The target is the heme NO binding protein from Jannaschia.

Target sequence: MHGLICKGVGAFLSTRYGEETWAEIGKAAGLGFAHFEATRTYGDAILPELFAKAGEVTDTPPAALAEDFGHWLCTHPPLEPVRRLIRFSGASFEEMLFSLEELHERAHMALPDLDLPVFSLIEKGDGAYRIASTWSAPGAGPVLSGMLRAMADDYGVLAVLDFVKGAEVNGAWTEVISVRMLDPAFAAGRSFELGGAA

Starting antibody Fv, numbered sequentially along each chain: VH: EVQLVESGGGLVQPGGSLRLSCAASGFTFPVHHDHWVRQAPGKGLEWVAYILNGVDLPDYADSVKGRFTISADTSKNTAYLQMNSLRAEDTAVYYCARDTIPPPGPKGKKRTYWGQGTLVTVSS VL: DIQMTQSPSSLSASVGDRVTITCRASQDIRKSLAWYQQKPGKAPKLLIYSADKLESGVPSRFSGSGSGTDFTLTISSLQPEDFATYYCQQGRKEPFTFGQGTKVEIK

A model of the two together, with the target as the first chain:
Amino acid sequence: MHGLICKGVGAFLSTRYGEETWAEIGKAAGLGFAHFEATRTYGDAILPELFAKAGEVTDTPPAALAEDFGHWLCTHPPLEPVRRLIRFSGASFEEMLFSLEELHERAHMALPDLDLPVFSLIEKGDGAYRIASTWSAPGAGPVLSGMLRAMADDYGVLAVLDFVKGAEVNGAWTEVISVRMLDPAFAAGRSFELGGAA
Amino acid sequence: EVQLVESGGGLVQPGGSLRLSCAASGFTFPVHHDHWVRQAPGKGLEWVAYILNGVDLPDYADSVKGRFTISADTSKNTAYLQMNSLRAEDTAVYYCARDTIPPPGPKGKKRTYWGQGTLVTVSS
Amino acid sequence: DIQMTQSPSSLSASVGDRVTITCRASQDIRKSLAWYQQKPGKAPKLLIYSADKLESGVPSRFSGSGSGTDFTLTISSLQPEDFATYYCQQGRKEPFTFGQGTKVEIK
């Protein structure tokens, strides 16, 4: 697990819950240190364990914490450099969704040791999409869901986001979420057309 | 060497059933899409179904939905197509294909592999 | 469904010729287009994915271009082994439809 990702989670927990609660979570998770180092590599189990212990300390389901972390990454102003690496831009929310398939390659070109999830996107029709995330640890699906909820708000789109299914196969965790954009007429107040030419 | 090998094709009467297998060898990728694509004699290619292997999340073309079932057994590295209520228009060579989901890093290129095909003939 | 229309349906060309095949989608598919080569009695072989990316092991004389609805496969210098039928396929939206095919015959 890349130290930059771990540091982001630590910053989220300390910012959201305060330094005292962060210290308690770190002790419960058996970290043995106060801060993650961005240049260090940690074991793949460190983040799932950290979210589990944070969930116990804060009385919050770990998936809900992961979703809140994803939303925080896209809405927290001091994280502009990290947001630039993760945030996808396009003329529409739909264009942003398709750009997710390029995220892993782009991130790897900038930081060769960075192991971000690989995303696969399929359009189901009528504004519905399925996104499969594959990563070395569980949690990428909930994190993505939180990020997409923040991005939908940013684009002025109403979207229903659901967890479809997840599984571990040979050390790879695949988690599938669905995204369904509600009636484009609901968003008709924008000055540009979604989906391009006809 | 990476190989996909289809089996289970043959002659069947309308309304009958067949189960096709796609055995993979030489693969080390943990997650992939397995597809079935068919080609009627003298015709073009038609996508039939896929499954996101590892999560067991399938989908189908409308022409086969409700009659065909795609599945996978990761322990045997094999995908299956159960074909029920077969019709004359289902007569085709059935190919399996596999799209790899690229692993992280500069070696992570998508790769697509095809089997040799297996003939299914539905005739009274 | 997204219809994929190839042009021409067939062509005859000589070894060394530049060959161009077009594929038009009925809807915007961005760059979600693949090109396949199929020789008689053989399975299809992927040549180009993502409209313009060359599959591993495919000769550099093959290239793809386009985005949106209009796509082109180009063979810069036709070789005897390039006699085949070529298909485009969109991967944007289910069902993942193929073009009707273009048969390339060598004179």
């Amino acid at each position: 697990m890349h130290g930059l990702i771990c540091k982001g989670v630590g910053a989220f927990l300390s910012t959201r819950y305060g330094e005292e609660t962060w210290a308690e979570i770190g002790k419960a998770a058996g970290l043995g240190f106060a801060h993650f180092e961005a240049t260090r590599t940690y074991g793949d189990a460190i983040l799932p364990e950290l979210f589990a212990k944070a969930g116990e300390v804060t009385d919050t389901p770990p998936a809900a914490l992961a979703e809140d972390f994803g939303h925080w990454l896209c809405t927290h102003p001091p994280l502009e450099p990290v947001r630039r690496l993760i945030r996808f831009s396009g003329a529409s929310f739909e264009e942003m969704l398709f750009s997710l398939e390029e995220l892993h390659e782009r991130a790897h070109m900038a930081l060769p040791d960075l192991d971000l999830p690989v995303f696969s996107l399929i359009e189901k029709g009528d504004g519905a999409y399925r996104i499969a995330s594959t990563w070395s640890a569980p949690g990428a699906g909930p994190v993505l869901s939180g990020m997409l909820r923040a991005m939908a708000d940013d684009y002025g789109v109403l979207a229903v986001l659901d967890f479809v299914k997840g599984a571990e196969v040979n050390g790879a965790w695949t988690e599938v979420i669905s995204v369904r954009m509600l009636d484009p007429a609901f968003a008709a107040g924008r000055s540009f057309e979604l989906g391009g030419a006809a | 060497e990476v190989q996909l090998v289809e089996s289970g094709g043959g002659l069947v009467q309308p309304g009958g059933s067949l189960r096709l297998s796609c055995a993979a060898s030489g693969f080390t990728f943990p997650v992939h899409h397995d597809h079935w694509v068919r080609q009627a004699p003298g015709k073009g290619l038609e996508w039939v179904a896929y499954i996101l292997n590892g999560v067991d999340l399938p989908d189908y073309a409308d022409s086969v939905k409700g009659r065909f079932t795609i599945s996978a057994d990761t322990s045997k590295n094999t995908a299956y197509l159960q074909m029920n209520s077969l019709r004359a228009e289902d007569t085709a060579v059935y190919y399996c294909a596999r799209d790899t989901i690229p692993p992280p890093g500069p070696k992570g290129k998508k790769r697509t592999y095809w089997g040799q095909g297996t003939l299914v003939t539905v005739s009274s | 469904d997204i219809q994929m229309t190839q042009s021409p349906s067939s062509l005859s060309a000589s070894v060394g010729d530049r060959v161009t095949i077009t594929c038009r989608a009925s809807q915007d598919i961005r760059k979600s287009l693949a090109w396949y080569q199929q020789k008689p009695g053989k399975a299809p072989k992927l040549l180009i994915y993502s409209a313009d990316k060359l599959e591993s092991g495919v000769p550099s004389r093959f290239s793809g271009s386009g985005s949106g609805t209009d796509f082109t496969l180009t063979i810069s210098s036709l070789q005897p082994e390039d006699f085949a039928t070529y298909y485009c396929q969109q991967g944007r939206k289910e069902p993942f439809t193929f073009g009707q095919g273009t048969k390339v015959e060598i004179k």

All structures and binding effects here are predicted by computation rather than measured.

## Trial 1

Q: VH L57 rests on target R130, V164 and V176, while VH G54, P103 and P104 only graze the surface. What do VH G54A, L57V, P103T and P104R do?

A: Predicted binding is about the same, so the starting design remains the incumbent. VH V57 keeps only target R130, but VH A54 and T103 gain packing and VH R104 pairs with target D44. Gains may offset losses.

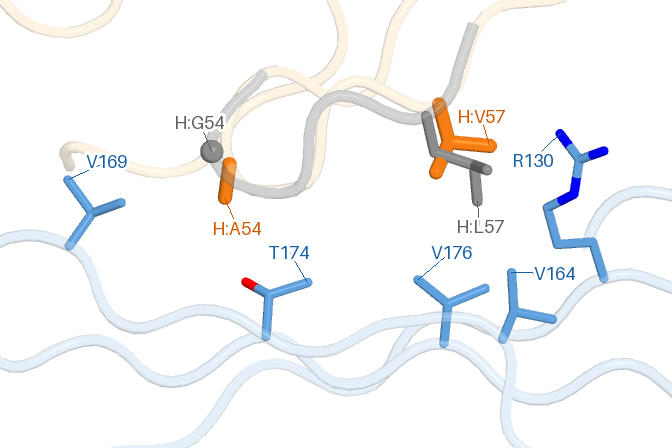
VH L57V and G54A, with old side chains gray, new ones orange, and target residues including R130 and T174 blue. Throughout, dashed lines are the polar contacts of just the one model drawn; the text follows the consensus of the predictions, so the two can differ.

## Trial 2

Q: VH G54 brushes target A167 and V169. What if VH G54P accompanies L57V, beside target R130?

A: Little changes in predicted binding, and the incumbent stays. The proline settles against target A167 and V169, perhaps compensating for the shorter valine's loss of target V164 and V176.

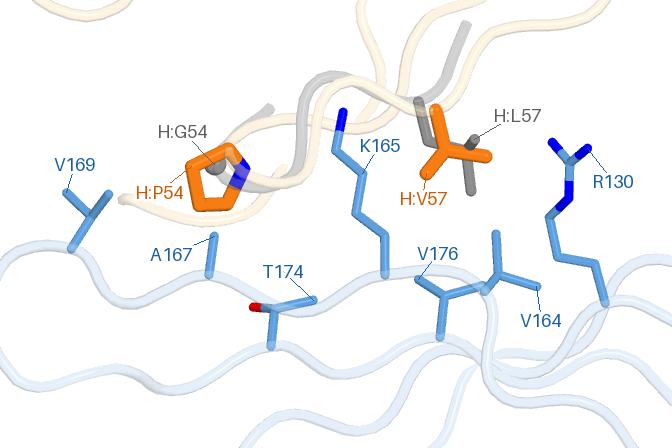
VH L57V and G54P near target R130, A167 and V169.

## Trial 3

Q: VH D59 and VL E94 both form salt bridges with target K124; VH P103 and VL D28 touch little or nothing. How do VH D59Y and P103T with VL D28N and E94M fare?

A: The variant is predicted to bind far worse. Both bridges vanish, although VL M94 still lies against target I122. Leaving the lysine without either acidic partner is a plausible cause.

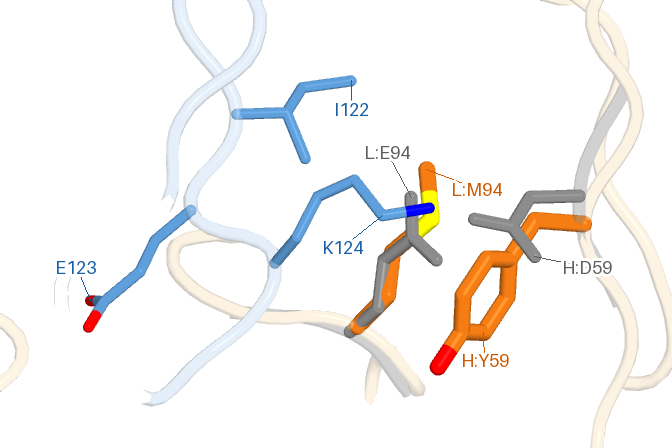
VL E94M and VH D59Y beside target I122, E123 and K124.

## Trial 4

Q: VL R92 pairs with target E94 and E123 and leans on target F98; VH G105 skims target H104 and H108. What follows from VH G105E and VL R92G?

A: The prediction is essentially level, leaving the incumbent in place. The binder shifts, losing the arginine's bridges and some packing on target I122. A new bridge from VL K93 to target D126 may compensate.

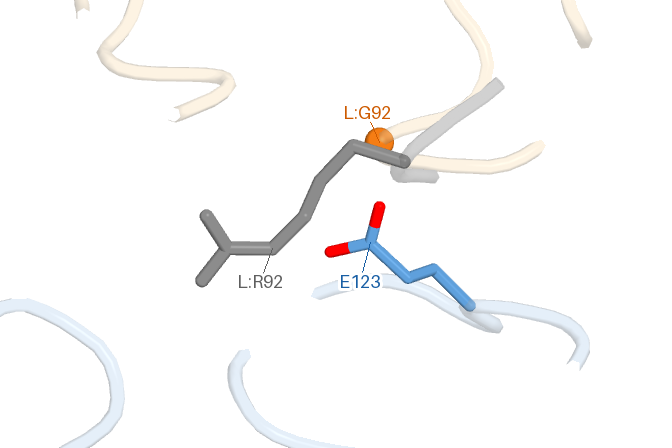
VL R92G near target E123, with the old binder overlaid on the new pose.

## Trial 5

Q: VH L52 lightly contacts target A132, T174 and V176, and VH P104 grazes target H104 and D115. What about VH L52F, G54A, L57V and P104L?

A: This set is predicted to bind worse, although VH F52 gains packing on target A132 and V176, and VH L104 on target T134. VH V57 loses contacts, but did so in neutral trials too, so the cause is unclear.

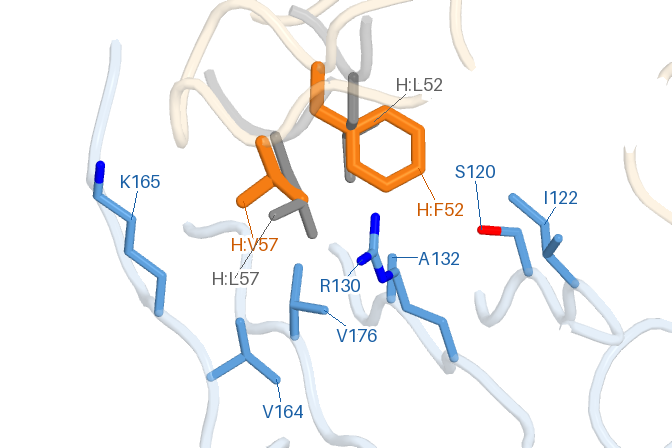
VH L57V and L52F near target R130, A132 and V176.

## Trial 6

Q: VH L57 contacts target R130, VH P106 target H108, and VL E94 target I122 and K124; VL K53 has no steady partner. What happens with VH L57R and P106T plus VL K53R and E94Q?

A: Far worse binding is predicted, with no reliable placement of the antibody. Adding positive charge near target R130 while removing an acid near target K124 may be unfavorable.

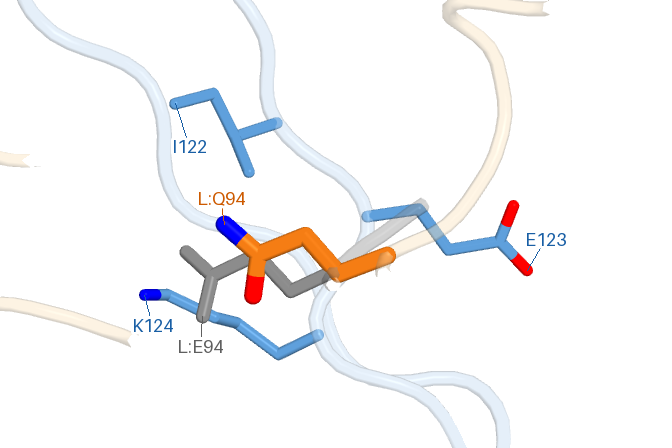
VL E94Q beside target I122, E123 and K124.

## Trial 7

Q: VL R30 lies against target F98 and VH P106 against target H108, while VH P58 and G108 make no lasting contact. How do VH P58I, P106N and G108D with VL R30Y fare?

A: The design is predicted to bind better and becomes the incumbent, carrying all four mutations forward. The new residues touch the target lightly at most. Elsewhere, VH V55 gains target V176 and VH I101 gains target T134, while VH L57 loses some packing. The benefit may be indirect, and no single mutation can be credited.

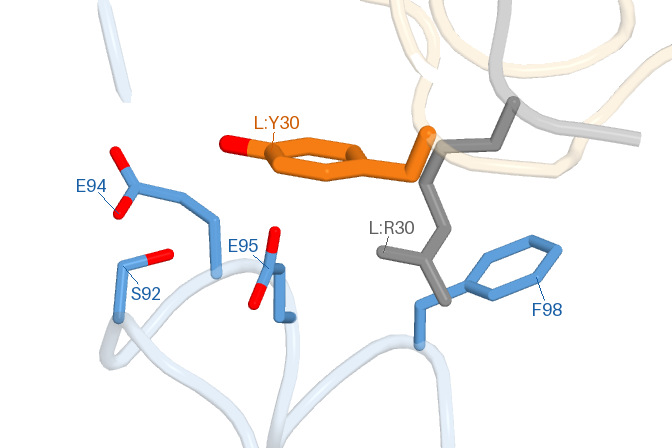
VL R30Y near target E94, E95 and F98.

## Trial 8

Q: VH P104 now sits on target W135 and S136, and VL F96 on target I122. VH H33 grazes target S120, and VL S32 target F98. What do VH H33Q and P104K with VL S32W and F96M do?

A: They are predicted to make binding far worse, and the complex cannot be modelled confidently. Losing two packing rings or adding a bulky tryptophan could spoil the fit.

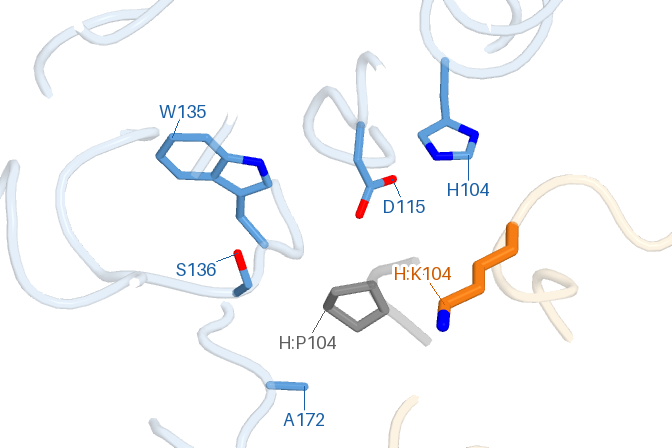
VH P104K near target W135 and S136, with the variant overlaid on the earlier pose.

## Trial 9

Q: VH V55 makes a backbone hydrogen bond to target K165 and nestles among target G166, A167, T174 and V176. VL K31 has no steady contact. What about VH V55Y and VL K31W?

A: The pair is predicted to bind far worse, with no dependable pose. Tyrosine may be too large for the valine's niche, though the tryptophan could contribute.

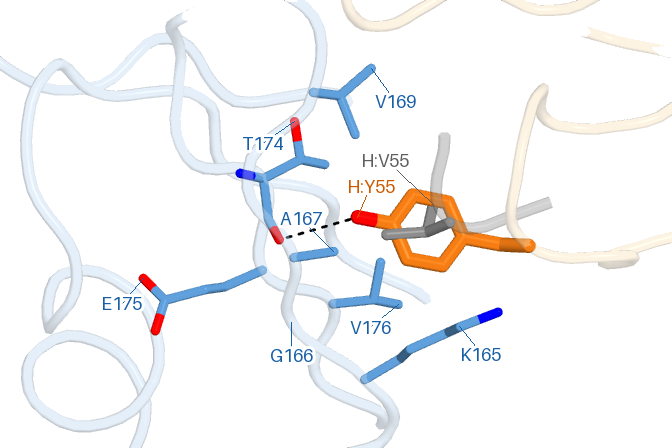
VH V55Y among target K165, A167, T174 and V176.

## Trial 10

Q: VH I101 covers target V118 and T134, and VH P104 covers target W135 and S136. What comes of VH I101P and P104L?

A: Predicted binding is worse. VH P101 keeps only target V118, VH L104 moves to target H104, and VH G105 loses its backbone hydrogen bond to target D115. Relocating a proline probably reshapes CDR-H3.

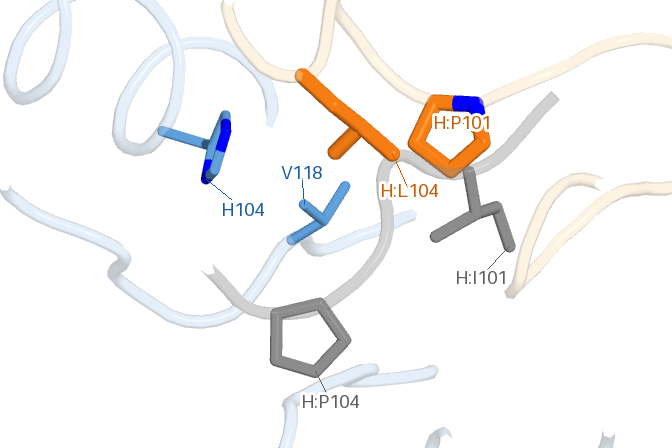
VH P104L and I101P near target H104 and V118, with the old binder overlaid on the new pose.

## Trial 11

Q: VL R92 and K93 engage target E123, VH V31 rests on target T134, and VH G54 skims target A167 and V169. How do VH V31S and G54F with VL R92V and K93H fare?

A: This variant is predicted to bind far worse, and its position is uncertain. VL R92 was replaced without a net penalty in trial 4, so losing its charge may not be the whole explanation.

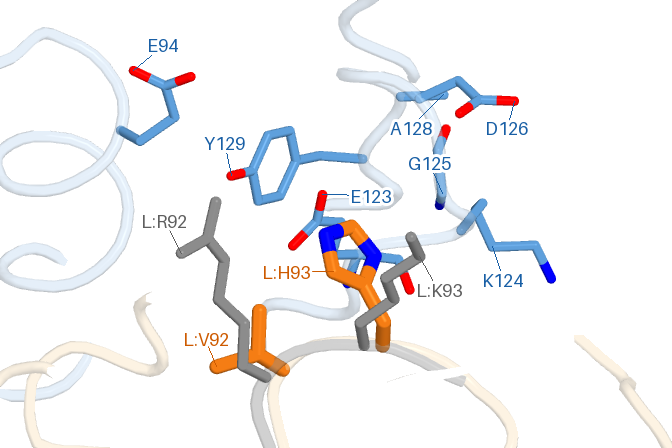
VL R92V and K93H near target E123, with the variant overlaid on the earlier pose.

## Trial 12

Q: VL S32 brushes target F98. VL E94 contacts target I122, bonds to the target E123 backbone and pairs with target K124. What do VL S32V and E94I do?

A: Better binding is predicted, and both mutations enter the incumbent. VL V32 packs against target F98, while VL I94 keeps the target I122 contact and the backbone bond. VH H33 and D56 gain hydrogen bonds to target S120 and K165, respectively. Nonpolar side chains likely suit these hydrophobic spots, and VH D59 still partners target K124.

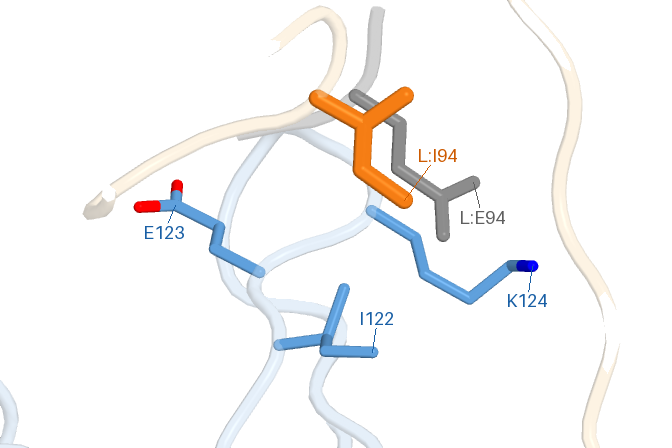
VL E94I beside target I122, E123 and K124.

## Trial 13

Q: VH I101 lies on target V118 and T134, and VH G105 bonds to target D115. VH V31 grazes target T134, and VL S50 target E102. What about VH V31L, I101Y and G105T with VL S50A?

A: The combination is predicted to bind worse. VH L31 takes over target V118 and T134, VH Y101 meets target S120, and the bond to target D115 disappears. Larger side chains may displace neighboring loops.

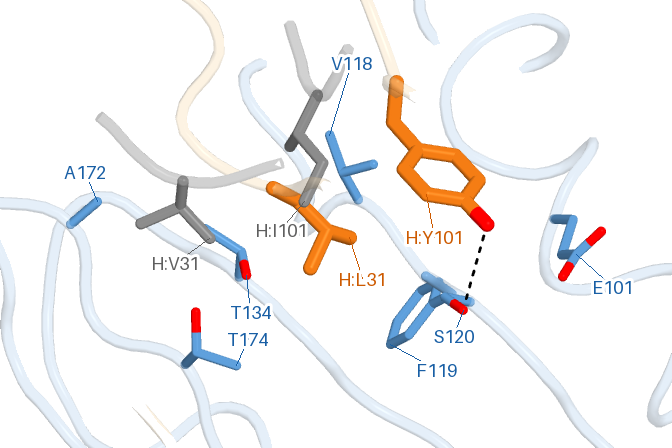
VH V31L and I101Y near target V118, S120 and T134.

## Trial 14

Q: VL Y30 now spans target E94, E95 and F98, and VH L57 meets target R130 and V176; VH V31 and K107 make glancing contacts. What follows from VH V31D, L57V and K107N with VL Y30G?

A: Binding is predicted to be far worse, despite new hydrogen bonds to target T174 and H108. Glycine gives up the tyrosine's packing, and aspartate may be costly beside nonpolar target V169 and A172.

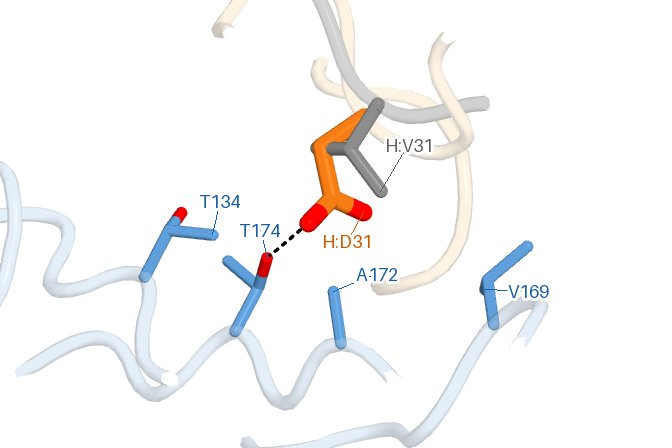
VH V31D near target T134, V169, A172 and T174.

## Trial 15

Q: VH V31 skims target T134, V169, A172 and T174, while the VH G105 backbone bonds to target D115. How do VH V31N and G105E fare?

A: The prediction is for far worse binding. VH N31 rests on target T134, but the bond to target D115 is lost, as is that between VH D56 and target K165. Either mutation could disturb the loops, although VH G105E was tolerated in trial 4's different setting.

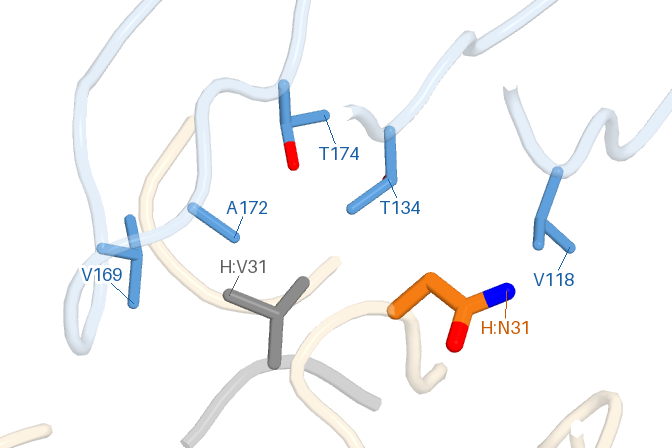
VH V31N near target T134, V169 and T174.

## Trial 16

Q: VH D59 pairs with target K124, VL Y30 covers target F98, and VL I94 and F96 both meet target I122. What happens with VH D59I and VL Y30P, I94L and F96Y?

A: The variant is predicted to bind worse, so the incumbent stands. The salt bridge, the VL 94 backbone bond and much of that packing disappear, probably outweighing a new hydrogen bond from VL R92 to target Y129.

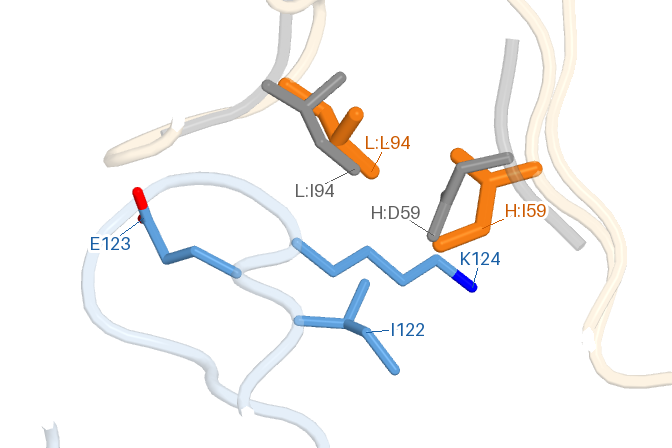
VL I94L and VH D59I beside target I122, E123 and K124.

## The final design

The best design comes from trial 12 and is predicted to bind far better than the start. It carries VH P58I, P106N and G108D with VL R30Y, S32V and E94I.

Final sequence: VH: EVQLVESGGGLVQPGGSLRLSCAASGFTFPVHHDHWVRQAPGKGLEWVAYILNGVDLIDYADSVKGRFTISADTSKNTAYLQMNSLRAEDTAVYYCARDTIPPPGNKDKKRTYWGQGTLVTVSS VL: DIQMTQSPSSLSASVGDRVTITCRASQDIYKVLAWYQQKPGKAPKLLIYSADKLESGVPSRFSGSGSGTDFTLTISSLQPEDFATYYCQQGRKIPFTFGQGTKVEIK

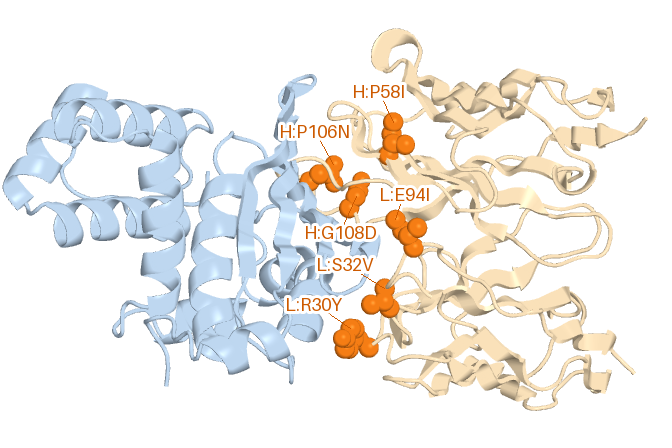
The final complex, with the target pale blue, the binder pale orange and mutated side chains as orange spheres.

## What the predictions favor

The predictions favor nonpolar packing supported by backbone hydrogen bonds. Aromatic VL Y30 and compact VL V32 cover target F98, while VL I94, VL F96 and VH Y50 gather around target I122. The VL R92 and I94 backbones bond to target E123.

On VH, they favor a small branched side chain at 55 near target T174 and V176, and an acid at 59 facing target K124. CDR-H3 appears best served by VH I101 on target V118 and T134, VH P104 on target W135, and VH G105 bonding to target D115.

They argue against bulk at VH 55, leaving target K124 without an acidic partner, and replacing VH V31 with larger or polar residues. Every trial combines mutations, so these preferences for individual positions remain inferences.